Scientist: An arginine sits beside a histidine on a short helix of our target, the signal recognition particle 9 kDa protein from Heterotrichida, next to strands rich in lysine. The binder is an antibody Fv.

The target sequence is: MVKFRDWDEFSIKGWELATNNPESTRWLLKWNSHRGEFKVKVTSAKQTYTYSLSNFEAEFNKVKQFSLTMTRLLSHSEESKKTKKKQRSRQ

The starting design is: VH: QVQLVQSGAEVKKPGSSVKVSCKASGYISNKVIFNWVRQAPGQGLEWMGEIYWKNLNPYYNEKFKAKATITADKSTSTAYMELSSLRSEDTAVYYCARTSDDDGDIIAYWGQGTTVTVSS VL: DIQMTQSPSSLSASVGDRVTITCRASQDIFDELNWYQQKPGKAPKLLIYYASILQSGVPSRFSGSGSGTDFTFTISSLQPEDIATYFCQQQLTELLTFGGGTKVEIK

The predicted pose of the binder on its target:
């Protein structure tokens, strides 16, 4: 697993995984509302990339654009199961 | 080295309460999560809830929300779990466990456990 | 709720044997799975996190693999001190759940 401190590096690597392995790449926005912690994770067979958001509201637009790009890159996979989004509403 | 030392074994009557303590050694980062896990005799592990060290907000497994109260005291580096209205089914070993310094999702260190026996 | 199904529930093997334990999640949990060792009368100890990463200080004979719903834990050469119950645990959701455990004994 590789943790990125820079969003642009993370997103480029995540898009490379999706482009090269569209049928095996999955991604996740994991958040914990009671901790205020958010992570974006992209995984394929042997490789996992992660990025931790420092402020979801400030970073929302780039996460949204990342989501749209990933959806486009993965939409052609016939063996891709729906990626289960893990969203935990707390409070 | 991370060490978690729990309070000693307790024998309690039905209907009473018990408060288990878990003292952590050394510095505790604000990103740390303390967890409580129970293990009934001969059974597996069951997650009960957590407390986030930064803001001391607990979060519970719904199964245990009416039974357990999780708190902490930063000045003594101690997490607590109180069990109320004890019944024989609450007989178990209760573990505190904390997450790693690097990742708040990974439970990495465990206390020695506190045996609570509820008998009439 | 995510159920974790472990198999086998128990096994017996000789010193030096390769031991394999499986864990199946009721839904895709990505790599959000950890493995713990619990020796008799002791607290659990973290061995493997994120399915495959060895915790510091854990012997290299322990390994893990898998992603999605199917996960494997392996002891490459069983040692006498490996007598324990092994648990998988998922951390994808805020409600953490454990597998039922696999008791490993020496013949």
């Amino acid at each position: 697993m590789v943790k990125f401190r820079d969003w642009d590096e993370f997103s480029i690597k995540g898009w490379e995984l999706a482009t090269n392995n569209p049928e095996s790449t999955r991604w996740l926005l994991k958040w914990n509302s009671h901790r205020g912690e958010f992570k974006v994770k992209v995984t394929s067979a042997k490789q996992t990339y992660t990025y931790s958001l420092s402020n979801f509201e400030a970073e929302f637009n780039k996460v949204k654009q990342f989501s749209l790009t990933m959806t486009r890159l993965l939409s052609h996979s016939e063996e891709s199961k729906k990626t289960k989004k893990k969203q935990r509403s707390r409070q | 080295q991370v060490q978690l030392v729990q309070s000693g074994a307790e024998v309690k009557k039905p209907g009473s309460s018990v408060k288990v303590s878990c003292k952590a050694s050394g510095y505790i980062s604000n990103k740390v999560i303390f967890n409580w896990v129970r293990q009934a005799p001969g059974q597996g592990l069951e997650w009960m809830g957590e407390i986030y060290w930064k803001n001391l907000n607990p979060y519970y497994n719904e199964k245990f929300k009416a039974k357990a109260t999780i708190t902490a005291d930063k000045s003594t580096s101690t997490a607590y779990m109180e069990l109320s209205s004890l019944r024989s089914e609450d007989t178990a070993v209760y573990y505190c466990a904390r997450t790693s310094d690097d990742d708040g999702d990974i439970i990495a260190y465990w206390g020695q456990g506190t045996t609570v026996t509820v008998s009439s | 709720d995510i159920q974790m199904t472990q198999s086998p529930s128990s096994l017996s093997a000789s010193v030096g044997d390769r031991v394999t334990i499986t864990c199946r999640a009721s839904q895709d949990i990505f790599d959000e799975l950890n493995w713990y060792q619990q020796k008799p009368g002791k607290a659990p100890k973290l061995l493997i996190y994120y399915a495959s990463i060895l915790q510091s200080g854990v012997p290299s004979r322990f390994s893990g693999s898998g992603s999605g719903t199917d996960f494997t834990f392996t002891i490459s050469s069983l040692q006498p001190e490996d007598i324990a119950t092994y648990f998988c645990q998922q951390q994808l959701t805020e409600l953490l759940t454990f597998g039922g455990g696999t008791k490993v004994e020496i013949k």

Colleague: The structures are computed, and every effect on binding is judged from those modelled interfaces, not measured. HC and LC mark the binder's heavy and light chains, each numbered sequentially rather than by an antibody scheme. Unprefixed residues, like that arginine, R35, are the target's.

Scientist: HC Y59 rests against H34 and R90, and LC E94 against N32 and R88. Is HC Y59R with LC E94D affinity-enhancing, affinity-reducing or neutral?

Colleague: Neutral, by prediction, so the starting design remains the current lead. The arginine only grazes H34 and the aspartate S33. A new hydrogen bond between HC N57 and H34 may offset the lost packing.

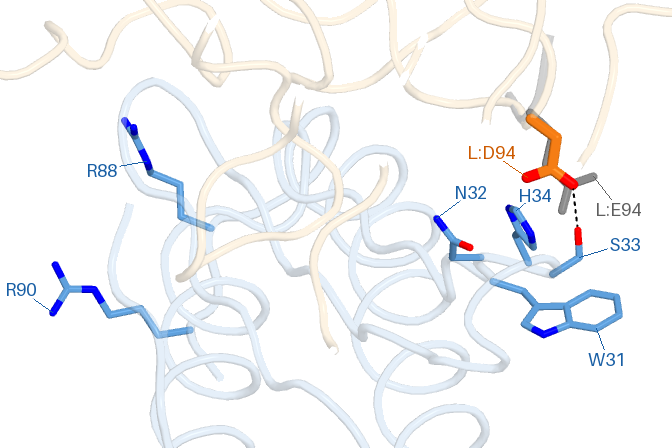
LC E94D near N32, S33 and R88, with the old side chain gray, the new one orange and target residues blue. The close-ups each come from a single predicted structure, whose polar contacts are dashed; the discussion ignores those that don't recur across predictions.

Scientist: I only have budget for variants that improve binding. HC I33 leans on R35, while LC S52 has no lasting contact. Does HC I33A with LC S52N qualify?

Colleague: It qualifies; predicted binding goes up, and both swaps carry forward. The alanine hardly reaches R35, the asparagine has no steady partner, and HC D102 gains a backbone hydrogen bond to K3. Less crowding around R35 may help, but neither swap is tested alone.

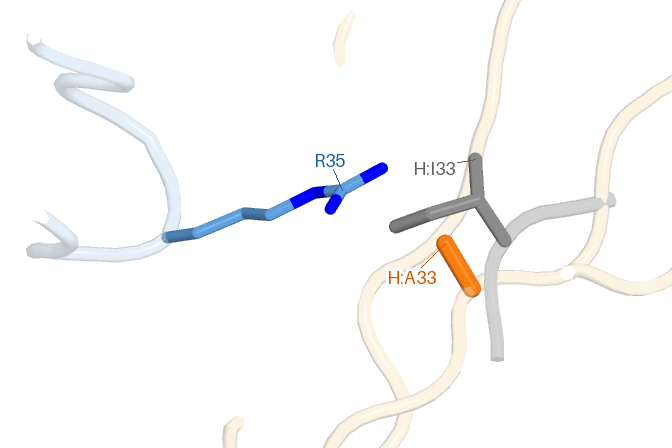
HC I33A beside R35.

Scientist: LC L92 brushes L28, K30 and R88. Would ordering LC L92I give me a better binder?

Colleague: No, an equivalent one is predicted. Isoleucine settles against L28, apparently too small a change to matter, so the leucine stays.

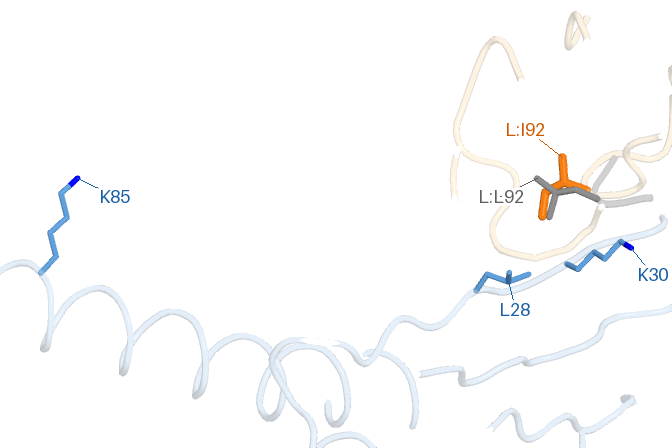
LC L92I near L28 and K30.

Scientist: HC Y59 lies against H34. Does HC Y59W weaken binding?

Colleague: No, modelled binding looks unaffected. Tryptophan also lies against H34, and its larger ring seems to add nothing.

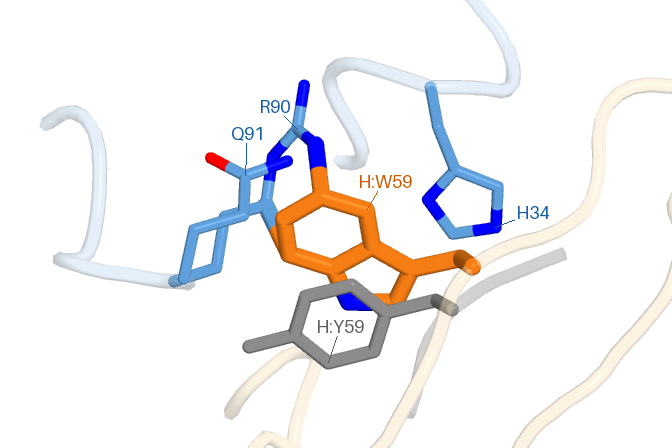
HC Y59W near H34 and R90.

Scientist: LC F30 covers R26, W27 and L28 on a strand. How does binding shift, if at all, with LC F30V?

Colleague: It shifts upward in the prediction, making this the current lead. Valine keeps R26 and L28. LC D31 gains packing and a hydrogen bond with T43, and LC Y50 bonds to K39, though HC D102 and HC D103 lose K3. The smaller side chain probably lets its neighbours sit better on the strands.

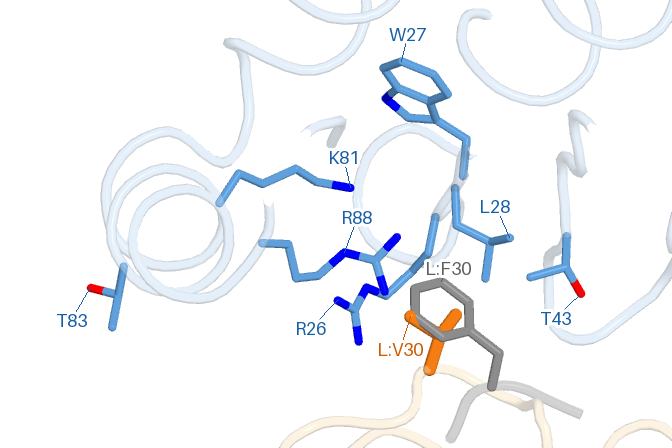
LC F30V near R26, W27, L28 and T43.

Scientist: HC E50 hydrogen-bonds to H34 and forms a salt bridge with R35. LC Y50 touches M1, K41 and T48 and bonds to K39. Rate HC E50D with LC Y50R.

Colleague: Most likely neutral, by prediction, so neither is kept. The aspartate preserves the bonds to H34 and R35, while the arginine puts positive charge near K41. HC D103 loses K39 but HC D102 regains K3, so the changes may balance.

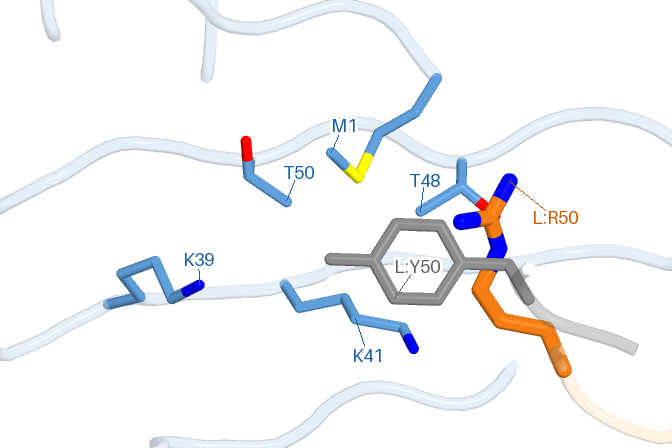
LC Y50R near M1, K39 and K41.

Scientist: HC E50 holds H34 and R35, and HC G104 bonds to R35 through its backbone. How would you classify HC E50Y with HC G104D?

Colleague: Affinity-reducing, in the model. The tyrosine bonds to N32 and touches H34 but cannot pair with R35's charge. The aspartate does, yet lies near the acidic E37, which loses its bond to HC Y52. Moving the acid plausibly trades a well-placed charge for one that meets repulsion.

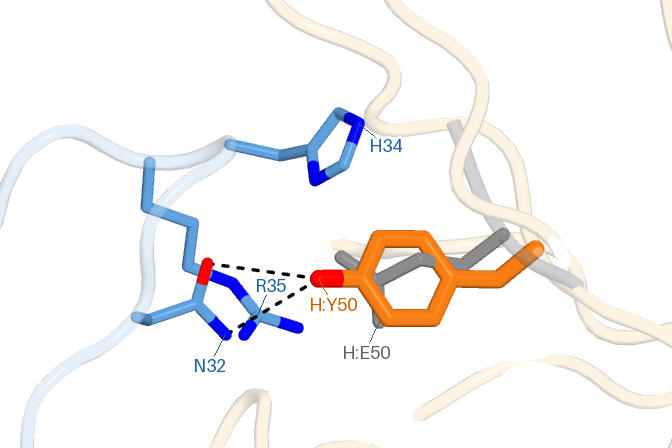
HC E50Y near N32, H34 and R35.

Scientist: LC D28 forms a salt bridge with R26, and LC L92 skims L28 and K30. Does LC D28N with LC L92F earn a place in my budget?

Colleague: It doesn't; predicted binding goes down. The asparagine loses R26, the phenylalanine only grazes K30, and HC N55 and HC N57 lose their bonds to H34's backbone. The missing charge is a plausible cause, though the ring may contribute.

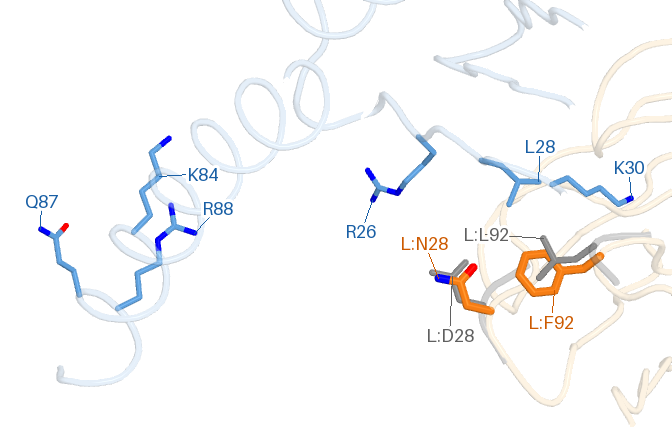
LC D28N and LC L92F near R26, L28 and K30.

Scientist: HC Y52 sits against R35 and E37, hydrogen-bonding to the latter, and LC N52 just reaches A45. Would HC Y52W with LC N52M give me a better binder?

Colleague: Yes, a better one is predicted, and it becomes the current lead. Tryptophan keeps that packing and bonds to R35's backbone. Methionine nestles against A45, while LC I53 meets K46 and HC N57 meets H34. Closer packing at both helix and loop may explain it, but the credit can't be divided.

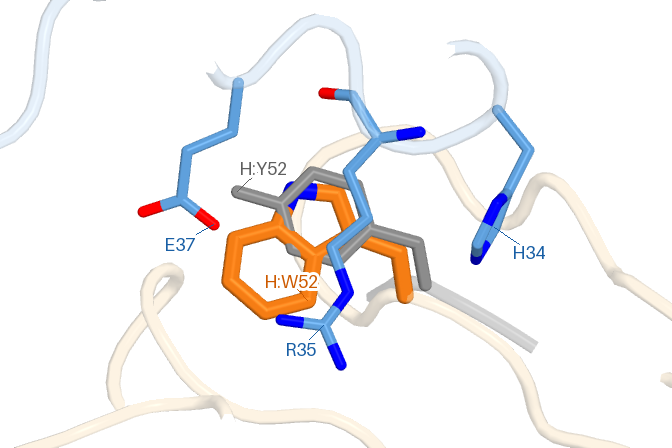
HC Y52W near H34, R35 and E37.

Scientist: HC D105 forms salt bridges with K30, R35 and K39, while HC E50 holds H34 and R35. Does HC E50D with HC D105W weaken binding?

Colleague: Yes, and the predicted loss is large. Tryptophan spreads over K30, W31, N32, E37 and K39 and bonds to E37, but that position's salt bridges vanish. HC E50D keeps its bonds and is tolerated in the earlier pairing, so I suspect the tryptophan: packing seems a poor substitute for charge in this basic cluster.

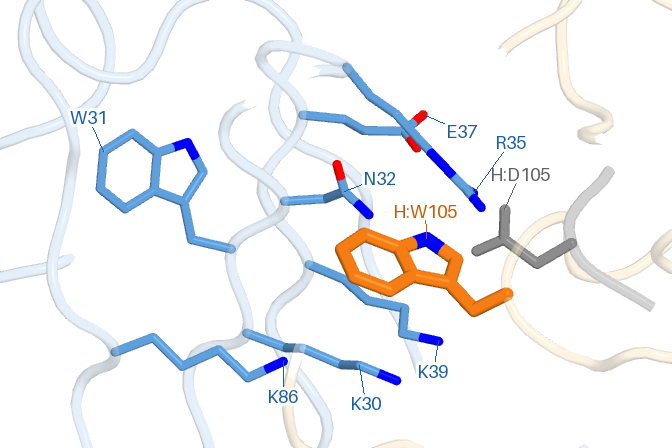
HC D105W near K30, R35, E37 and K39.

Scientist: HC D103 touches M1 and pairs with K39, and LC Q91 has a backbone hydrogen bond with K30. How does binding shift with HC D103H and LC Q91D?

Colleague: Downward, in the model. Histidine keeps M1 but loses K39, as does LC Y50, while the aspartate adds a salt bridge to K30. Perhaps another acid for the already well-paired K30 cannot repay what K39 loses.

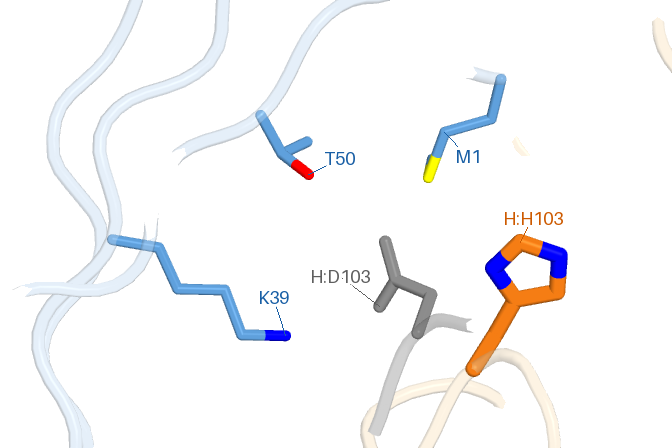
HC D103H near M1, K39 and T50.

Scientist: LC V30 rests on R26 and L28, and LC E32 touches L28 while bridging K30 and K41. Rate LC V30S with LC E32D.

Colleague: Most likely harmful, by prediction. The aspartate keeps the salt bridges but leaves L28, and serine only brushes R26, L28 and T43. Both swaps remove carbon near L28, which suggests nonpolar packing matters there.

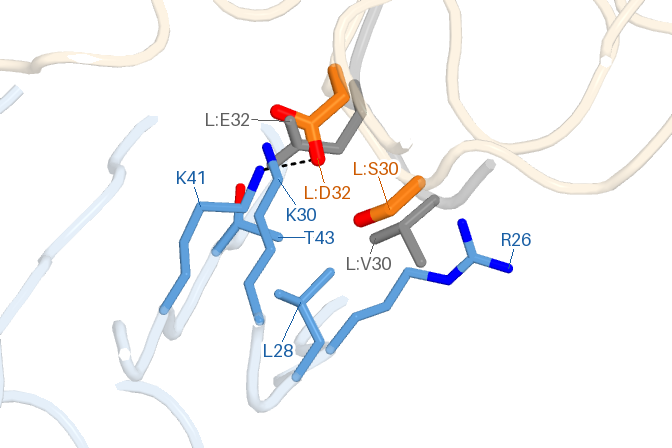
LC V30S and LC E32D near R26, L28, K30 and K41.

Scientist: HC Y59 contacts H34, and LC L92 lightly touches L28 and K30. Classify HC Y59K with LC L92I.

Colleague: Neutral, as computed. Both replacements reproduce the old contacts, which probably explains it.

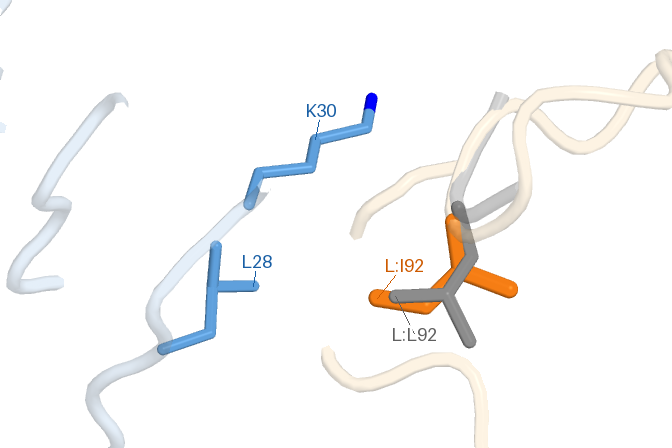
LC L92I beside L28 and K30.

Scientist: LC V30 sits on R26 and L28. Does LC V30F qualify for my budget?

Colleague: It doesn't; predicted binding falls sharply. Phenylalanine touches the same residues, but packing is lost between LC D31 and T43, LC E32 and L28, and LC Y50 and T48. This reversal supports the idea that the ring props its neighbours away from the strands.

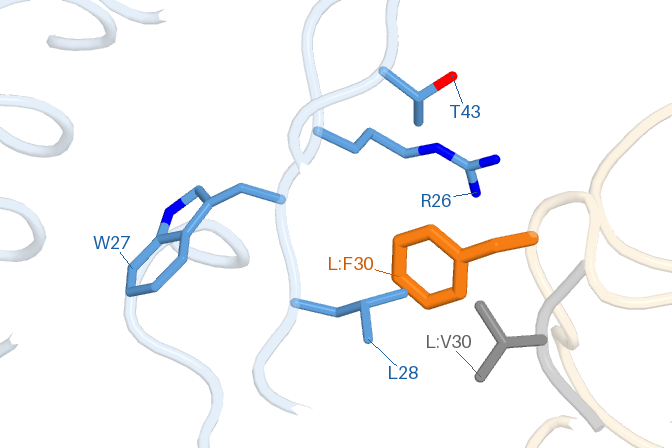
LC V30F near R26, L28 and T43.

Scientist: HC Y59 leans on H34, and LC D28 pairs with R26. Would ordering HC Y59R with LC D28Q improve on what I have?

Colleague: No, a worse binder is expected. The arginine touches and bonds to H34 but sits near the positive R35, and LC E94 loses N32 and H34. Glutamine gives up R26 and merely grazes K81. Repulsion, the lost salt bridge or both could be responsible.

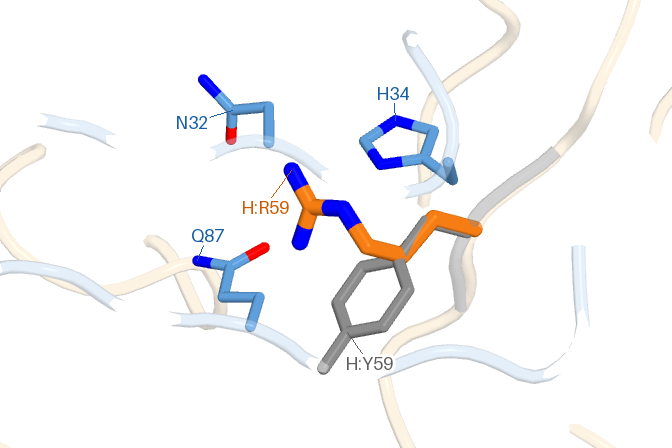
HC Y59R near N32 and H34, with the old binder laid onto the new pose.

Scientist: With HC Y59 still against H34, does HC Y59L weaken binding?

Colleague: No, predicted binding looks unaffected. Leucine keeps the H34 contact, and HC K31 gains a salt bridge to E37. An aromatic ring seems unnecessary here.

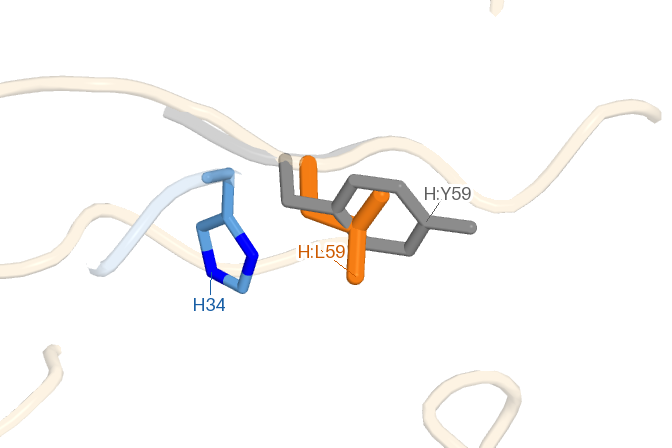
HC Y59L beside H34.

Scientist: HC N55 hydrogen-bonds to H34's backbone. Does binding shift with HC N55D?

Colleague: It doesn't in the model. The aspartate has no lasting contact, but LC E94 gains bonds to S33 and H34's backbone, which may compensate.

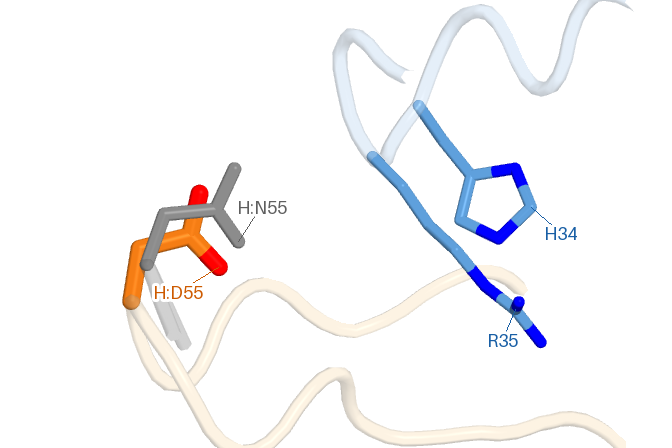
HC N55D near H34 and R35.

Scientist: LC Y50 touches M1, K41 and T48 and bonds to K39, while LC E94 touches N32 and bonds to H34. Rate LC Y50F with LC E94T.

Colleague: Most likely neutral, on the prediction. Phenylalanine keeps the packing without the K39 bond, and threonine bonds to N32. The tyrosine's hydroxyl appears dispensable, at least in this pairing.

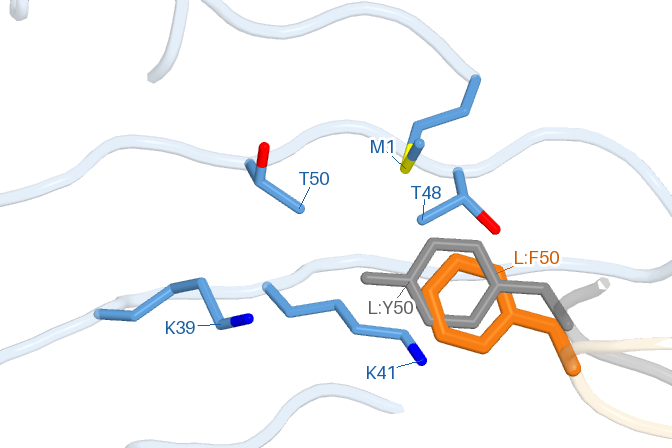
LC Y50F near M1, K39, K41 and T48.

Scientist: Which design comes out best overall?

Colleague: The one carrying HC I33A, HC Y52W, LC F30V and LC S52M, the last by way of asparagine. It is predicted to bind far better than the start, with a confidently modelled interface.

Its sequence is: VH: QVQLVQSGAEVKKPGSSVKVSCKASGYISNKVAFNWVRQAPGQGLEWMGEIWWKNLNPYYNEKFKAKATITADKSTSTAYMELSSLRSEDTAVYYCARTSDDDGDIIAYWGQGTTVTVSS VL: DIQMTQSPSSLSASVGDRVTITCRASQDIVDELNWYQQKPGKAPKLLIYYAMILQSGVPSRFSGSGSGTDFTFTISSLQPEDIATYFCQQQLTELLTFGGGTKVEIK

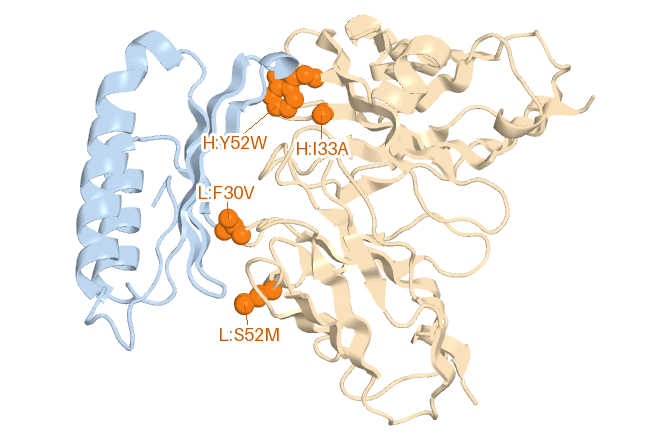
The final complex, with the target pale blue, the binder pale orange and side chains that differ from the start as orange spheres.

Scientist: So what does this target want from a binder?

Colleague: The predictions favor well-placed acids facing its basic surface: HC D105 among K30, R35 and K39, HC E50 at R35, HC D103 at K39, LC D28 at R26, and LC D31 and LC E32 around K41. Every variant that removes the charge at HC 50, HC 103, HC 105 or LC 28 fares worse, although each carries a second swap.

Around those charges, they favor a close fit. The clearest case is a small nonpolar side chain at LC 30, where valine beats phenylalanine in both directions. Tryptophan at HC 52 against R35 and methionine at LC 52 against A45 are favored as a pair, and alanine at HC 33 also arrives in a paired gain. HC 59 and LC 92 tolerate several side chains without benefit.

They argue against bulk at LC 30, thinning the packing on L28, and trading salt bridges for larger rings. New charges beside like ones, such as an acid near E37, appear in no improved variant.